Designing a nanobody against a DUF982 protein

How can a binder grip a surface where acidic, basic and greasy side chains lie side by side? That is the problem posed by this site on a DUF982 domain-containing protein from Phyllobacterium endophyticum. Its helices and strands offer hydrocarbon to cover, but burying a charge without a partner is costly.

The target: MTKRVFQHVNVDTANAGRILTVASVEDALEFMRRHWPRDKAGKFNAAERACLEALDGRQSVEAARRAFVAATQEAGLYIKERTP

The starting nanobody: QVQLVESGGGLVQSGDSLRLSCTASGRSIRLFLTGWYRQAPGKRRELVADIFRSGQVGYADSVKGRFTISRDNTKDTVYLQMNSLKPEDTAVYYCNAIDILEGLDYWGKGTQVTVSS

Modelled complex:
Amino acid sequence: MTKRVFQHVNVDTANAGRILTVASVEDALEFMRRHWPRDKAGKFNAAERACLEALDGRQSVEAARRAFVAATQEAGLYIKERTP
Amino acid sequence: QVQLVESGGGLVQSGDSLRLSCTASGRSIRLFLTGWYRQAPGKRRELVADIFRSGQVGYADSVKGRFTISRDNTKDTVYLQMNSLKPEDTAVYYCNAIDILEGLDYWGKGTQVTVSS
């Protein structure tokens, strides 16, 4: 199975307050399919499109990651990684 | 596509355990984001637990510590082990699978779990 791996993104889940690790374009889509709030603002659509395009080879994995991170920040789901 | 069949429901007493099974046919379960929902009479269907294709799991607060989701890809089956059952766990439990590319949901018919005090 081919995976589009990228630098990890930690995200909060509404159901449990559990932090999930998103490490691939596939993980990001799974998170968007089930764990996203009802209010799917504009950055959600851009992230979904970028991730689907990355799976199809029409978008870079890094661009998909950036779009996903931006959407999670807009939705209040992003968990900031520690700084040095 | 994929058909999902739940089993393992029943009538039990408070404090008992049950294990629900959801078996996929037509396509391999490993291709899907899978999980369990439940719906009590007069309430909205709620997500109880799910398991990512990677194996990461999540639980509703109301069942955390009591329920465990797992997957056996060789049997195309997802399980929900339900321990320390309470009357408020009474509901129809549904298996759900999502094809992440299409965003299409597949649902089983449900299995009734009834917990008496």
């Amino acid at each position: 199975m081919t995976k589009r791996v990228f630098q990890h993104v930690n995200v909060d889940t509404a159901n449990a307050g559990r932090i999930l690790t998103v490490a691939s374009v596939e993980d990001a889509l799974e998170f968007m399919r089930r764990h996203w709030p009802r209010d799917k603002a504009g950055k959600f659509n851009a992230a979904e499109r970028a991730c689907l395009e990355a799976l199809d080879g029409r978008q870079s994995v890094e661009a998909a990651r950036r779009a996903f991170v931006a959407a999670t920040q807009e939705a209040g789901l992003y968990i900031k990684e520690r700084t040095p | 596509q994929v058909q999902l069949v739940e089993s393992g429901g029943g009538l039990v007493q408070s404090g008992d355990s049950l294990r629900l099974s959801c078996t996929a046919s037509g396509r391999s379960i490993r291709l899907f984001l899978t999980g369990w929902y439940r719906q009590a009479p007069g309430k909205r269907r709620e997500l109880v637990a799910d398991i990512f294709r990677s194996g990461q799991v999540g639980y509703a607060d109301s069942v955390k510590g009591r329920f465990t989701i797992s997957r056996d890809n060789t049997k195309d089956t997802v399980y929900l082990q339900m321990n320390s059952l309470k009357p408020e766990d009474t509901a129809v439990y549904y298996c759900n699978a999502i094809d992440i590319l299409e965003g299409l949901d597949y649902w089983g018919k449900g299995t009734q779990v009834t917990v008496s005090s």

All structures and binding outcomes here come from computed predictions, with nothing measured. Numbering runs sequentially along each chain, without an antibody scheme. Every replacement is in the nanobody and is judged against the reference, the best design so far.

Trial 1. Problem: What does Q56L do in CDR2? Solution: Predicted affinity rises, and L56 is kept. Glutamine lay against target L20 and hydrogen-bonded to the backbone of T21. Leucine gives up that bond but still covers L20, plausibly a better hydrophobic match, while binder S54 gains a hydrogen bond to target D27.

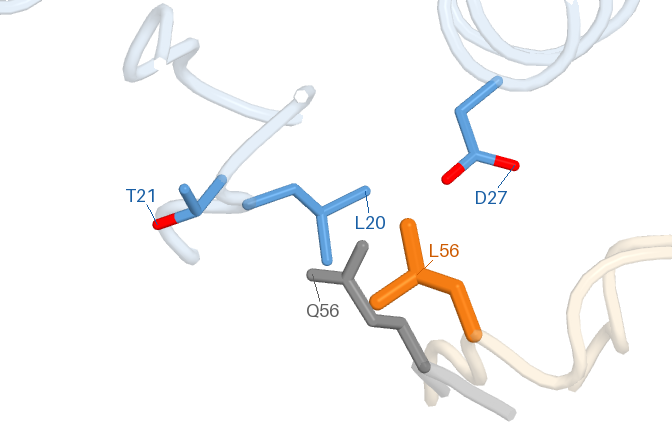
Q56L beside target L20, T21 and D27, with the old side chain gray, the new orange and target residues blue. Each close-up shows one of several predicted models, with close polar atoms joined by dashes; the text goes by what most predictions agree on, which may be fewer bonds.

Trial 2. Problem: How does D50E/N96F, spanning CDR2 and CDR3, fare? Solution: Predicted affinity falls steeply, and no reliable pose emerges. D50 formed a salt bridge with target R34 and a hydrogen bond to H35, while N96 hydrogen-bonded to R34. A longer acid or a nonpolar ring could each upset this network.

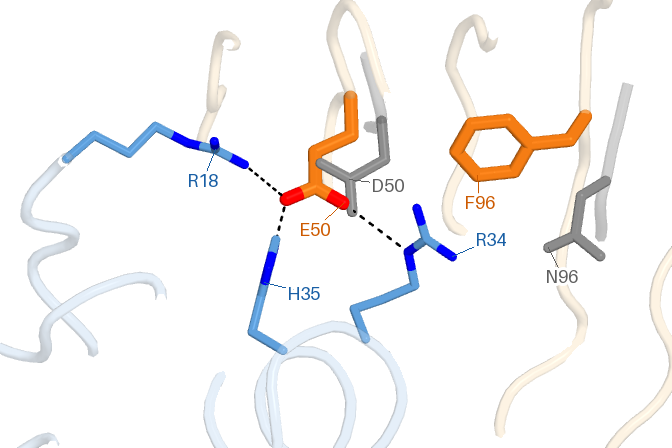
D50E/N96F with target R18, R34 and H35.

Trial 3. Problem: What follows from F52R/L56Y in CDR2? Solution: A large fall in predicted affinity, with the docking uncertain. F52 rested on target D27, E30, F31 and H35, and L56 on L20. Added charge or added bulk may spoil that fit.

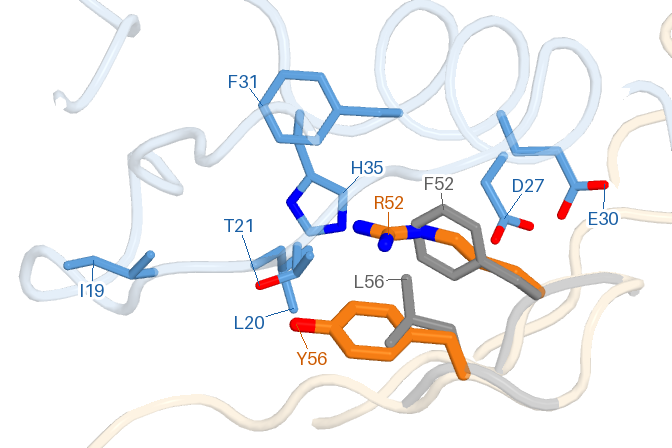
F52R/L56Y overlaid on the reference pose, with target L20, D27, E30, F31 and H35.

Trial 4. Problem: What about G35T alone, in CDR1? Solution: Predicted affinity falls sharply, and the binder cannot be placed with confidence. Glycine only grazed target R34, so its value probably lies in leaving room, or in a backbone shape that threonine disfavors.

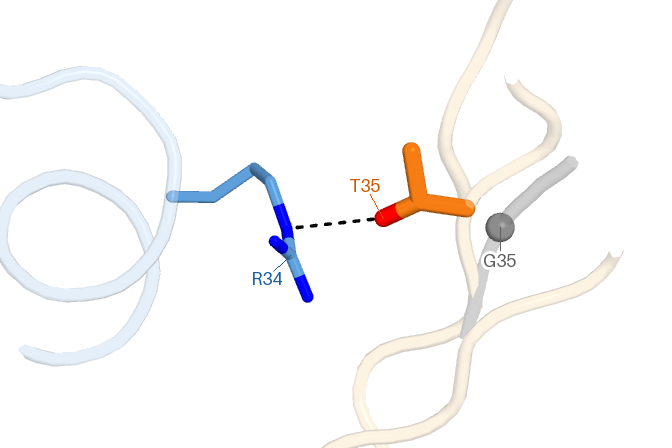
G35T beside target R34.

Trial 5. Problem: How does CDR2 respond to F52P/S54G? Solution: Predicted affinity falls a long way, leaving no dependable pose. The pair removes the ring that met target F31 and H35 and the hydroxyl that bonded to D27. Proline and glycine may also reshape the loop.

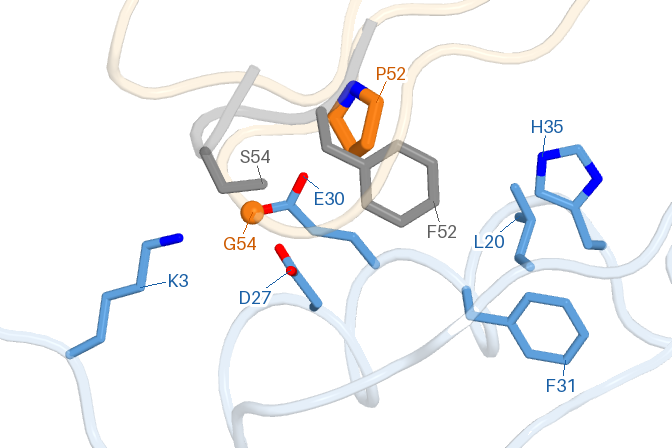
F52P/S54G overlaid on the reference pose, with target D27, E30, F31 and H35.

Trial 6. Problem: What happens with L33H/G35Y in CDR1? Solution: The fall in predicted affinity is large and the pose unresolved. L33 lay against target E30 and R34, and histidine is a more polar substitute. Tyrosine at 35 could suffice as an explanation, since even threonine was poorly tolerated there.

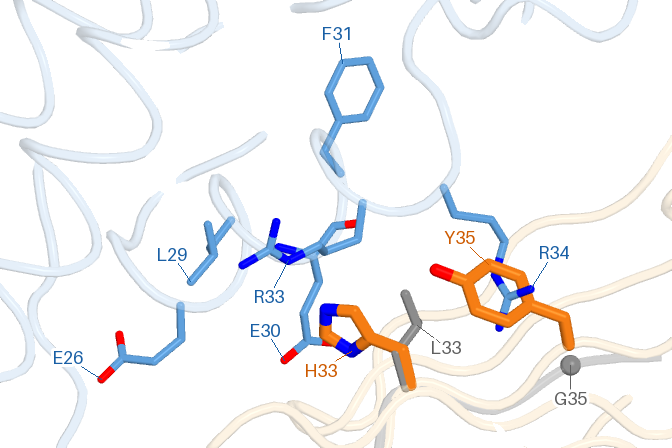
L33H/G35Y overlaid on the reference pose, with target E30, R33 and R34.

Trial 7. Problem: Where does D50K/F52N in CDR2 lead? Solution: Predicted affinity falls heavily, without a credible complex. Lysine puts a positive charge where aspartate paired with target R34, and asparagine removes the aromatic cover of F31 and H35. Either could be responsible.

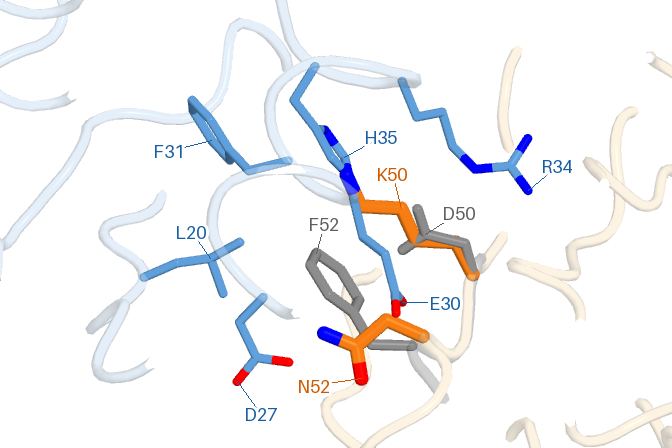
D50K/F52N overlaid on the reference pose, with target F31, R34 and H35.

Trial 8. Problem: What is the effect of T34W/R53K, in CDR1 and CDR2? Solution: Predicted affinity falls. Binder W34 and L101 gain backbone hydrogen bonds to target R34 and R33, respectively. However, K53 keeps only the backbone bond to target E30, losing arginine's salt bridge and packing, which may outweigh those gains.

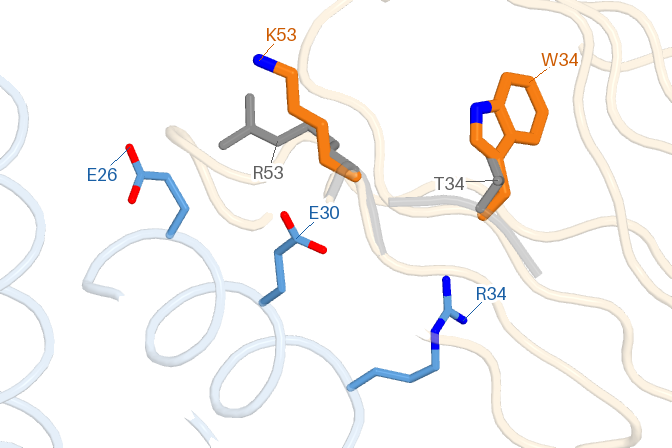
T34W/R53K with target E26, E30 and R34.

Trial 9. Problem: How does R30S/L33D in CDR1 compare? Solution: Predicted affinity falls far below the reference, and the pose is in doubt. Binder R30 had no lasting contact, so suspicion rests on aspartate, which trades leucine's packing for a negative charge near target E30.

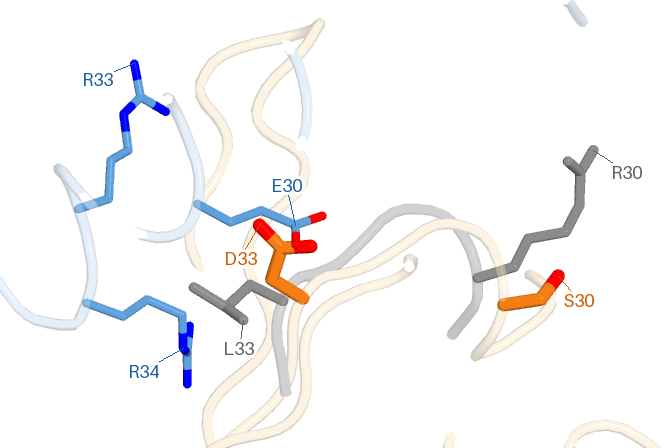
R30S/L33D with target E30, R33 and R34.

Trial 10. Problem: What comes of D50Q/I98N, in CDR2 and CDR3? Solution: A steep fall in predicted affinity, with no settled docking. Glutamine cannot form D50's salt bridge with target R34, and asparagine lacks the hydrocarbon that I98 laid on R33. Both charge and length may matter at 50, though it is never changed alone.

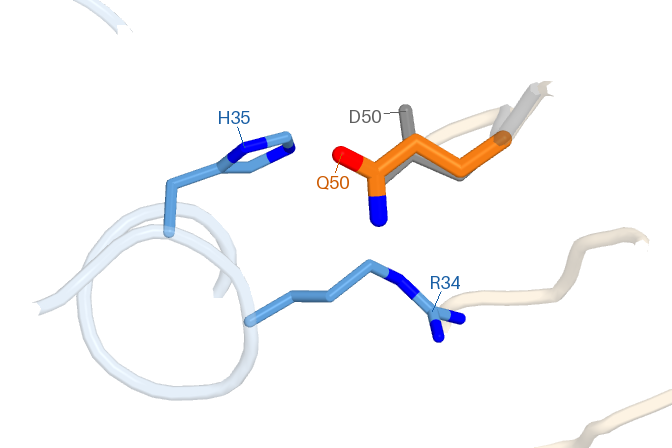
D50Q overlaid on the reference pose, with target R34 and H35.

Trial 11. Problem: And Y59Q/G103N, in the same loops? Solution: Predicted affinity rises, and both replacements are carried forward. Position 59 skims target R18 before and after, whereas N103 hydrogen-bonds to R33, which glycine hardly reached. That bond may help, although backbone bonds also shift: binder T34 gains one to target R34, and I100 loses its bond to R33.

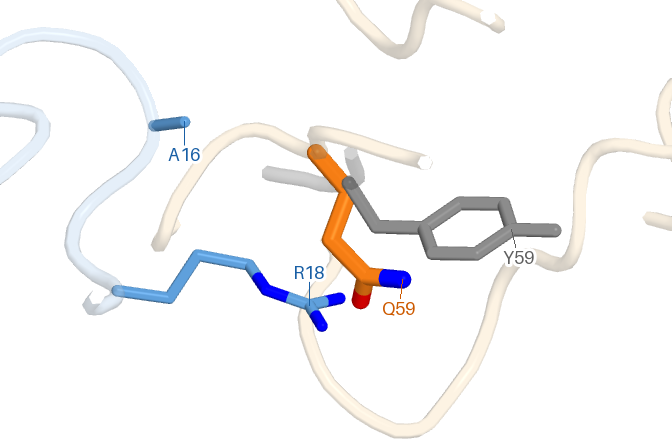
Y59Q with target A16 and R18.

Trial 12. Problem: What does L33W/V57E do across CDR1 and CDR2? Solution: Predicted affinity falls sharply, and no trustworthy pose is found. Tryptophan may be too large for leucine's place against target E30 and R34. Glutamate also adds charge where valine brushed R18 and L20.

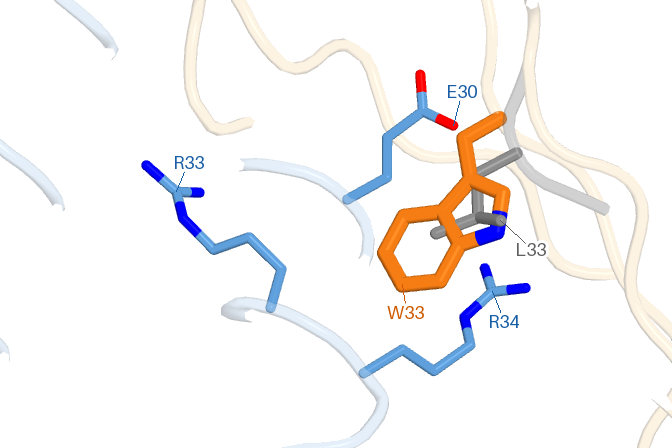
L33W with target E30, R33 and R34.

Trial 13. Problem: How does L56I/N103D, in CDR2 and CDR3, perform? Solution: Predicted affinity holds about level, so the reference stays. I56 settles on target L20 and D27, which leucine now touches only lightly, and D103 turns the hydrogen bond with R33 into a salt bridge. Closer contacts bring no net gain here.

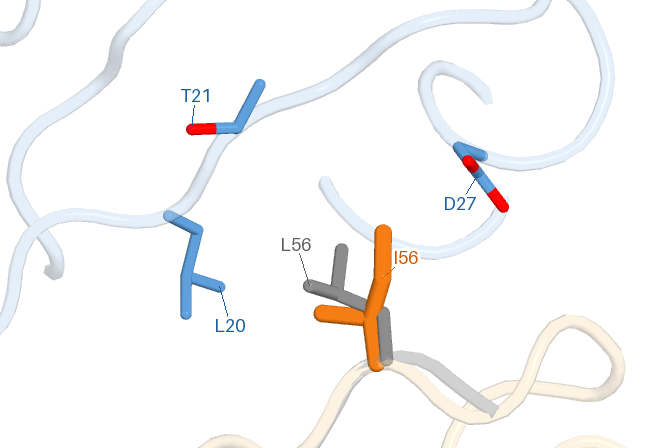
L56I with target L20, T21 and D27.

Trial 14. Problem: What about L33Q/L56F, in CDR1 and CDR2? Solution: Predicted affinity falls greatly, with the binder's placement unclear. Glutamine makes the contact with target E30 and R34 more polar, and phenylalanine adds bulk near L20. Both positions seem to prefer aliphatic side chains, but the pair cannot show which matters more.

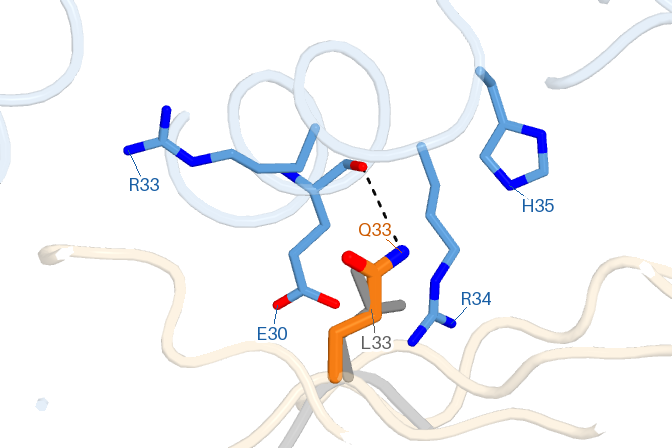
L33Q with target E30, R33, R34 and H35.

Trial 15. Problem: What results from V57T/Q59Y in CDR2? Solution: Predicted affinity falls. Threonine, like valine, only brushes target R18 and L20, while the restored tyrosine lies more fully against R18 than glutamine did. These contacts do not explain the loss.

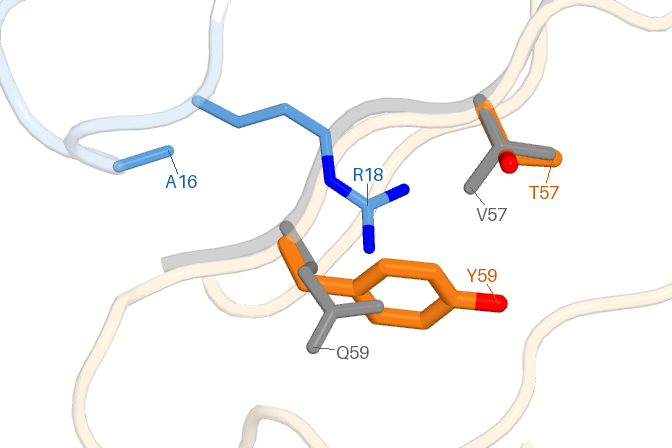
V57T/Q59Y with target A16 and R18.

Trial 16. Problem: How does T34S/Q59I, in CDR1 and CDR2, turn out? Solution: Predicted affinity is essentially unchanged, and neither replacement is kept. Serine preserves the backbone hydrogen bond to target R34, and isoleucine stays as marginal to R18 as glutamine. Neither side chain appears central.

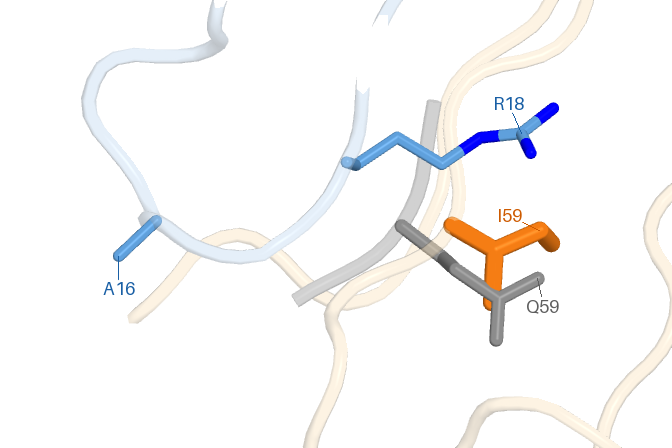
Q59I with target A16 and R18.

Trial 17. Problem: What follows from G58L/L101R, in CDR2 and CDR3? Solution: Predicted affinity rises, giving a new reference. Where glycine scarcely met target R18, leucine nestles against T13, R18, L20 and H35. R101 turns a glancing contact with target L55 into packing and forms a salt bridge with D56. Binder I100 also regains its backbone bond to R33, and N103 packs there. Either replacement could contribute.

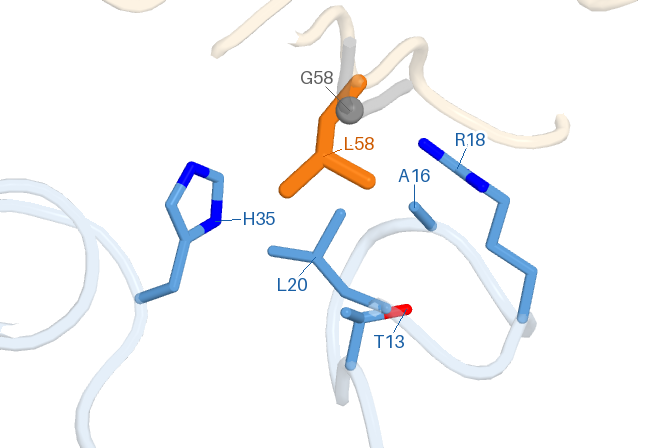
G58L with target T13, R18, L20 and H35.

Trial 18. Problem: What is the effect of I100V/D105N in CDR3? Solution: Predicted affinity rises, and both are retained. Valine keeps the packing on target L29 and E30 and the backbone bond to R33, while shedding isoleucine's packing on R33. Position 105 makes no persistent contact in either form, so the contacts leave the gain unexplained.

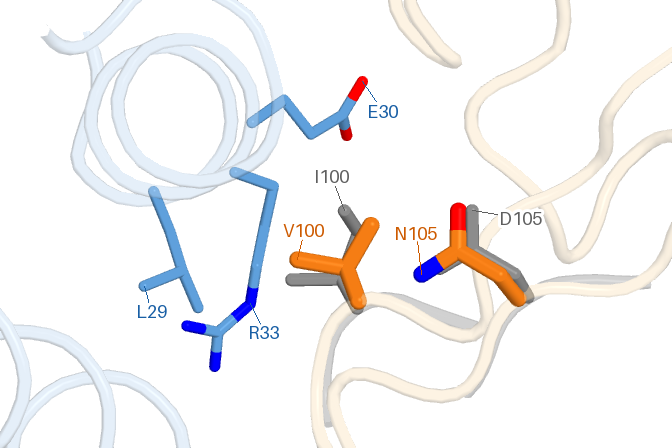
I100V/D105N with target L29, E30 and R33.

Trial 19. Problem: How does V57I/V100G, in CDR2 and CDR3, fare? Solution: Predicted affinity falls. Position 57 remains peripheral, shifting from target R18 to L20. Glycine keeps the backbone bond to R33 but uncovers L29 and E30, a likely cost. Binder R53 also loses its salt bridge with E30, and binder D61 its backbone bond with target N15.

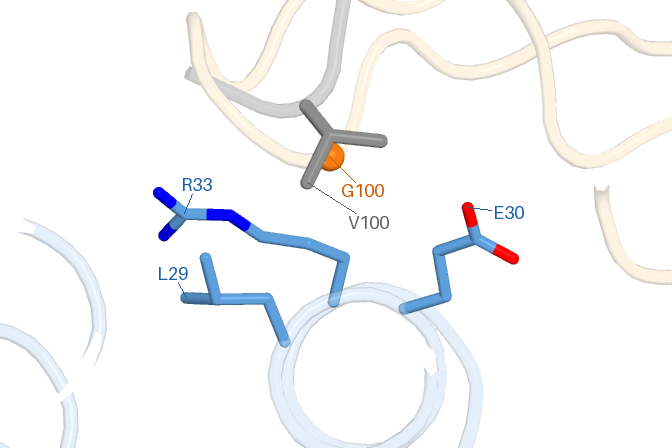
V100G with target L29, E30 and R33.

The best design comes from trial 18 and carries Q56L/G58L/Y59Q/I100V/L101R/G103N/D105N. Its predicted affinity is far above the starting design's, and its interface is modelled with confidence.

Its sequence: QVQLVESGGGLVQSGDSLRLSCTASGRSIRLFLTGWYRQAPGKRRELVADIFRSGLVLQADSVKGRFTISRDNTKDTVYLQMNSLKPEDTAVYYCNAIDVRENLNYWGKGTQVTVSS

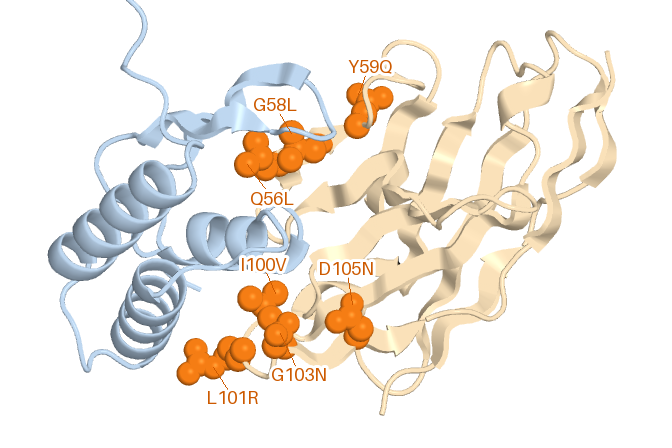
The final complex, with the target pale blue, the binder pale orange and side chains that differ from the start as orange spheres.

What, then, does this target want? The predictions favor enclosing its R34 with a short acid at binder position 50, hydrogen-bonding partners at Y37 and N96, and hydrocarbon from L33, L47 and I98, with glycine left at 35. They favor an aromatic ring at 52 against target F31 and H35, arginine at 53 for E30, and serine at 54 for D27. Aliphatic side chains suit 56 and 58, near target L20, and 100, over L29 and E30. Arginine at 101 pairs with target D56, and an amide or acid at 103 suits R33.

The predictions disfavor adding a side chain at 35. They also caution against displacing L33, D50 or F52, placing rings at 56 and stripping the side chain from 100, although those lessons all come from paired replacements.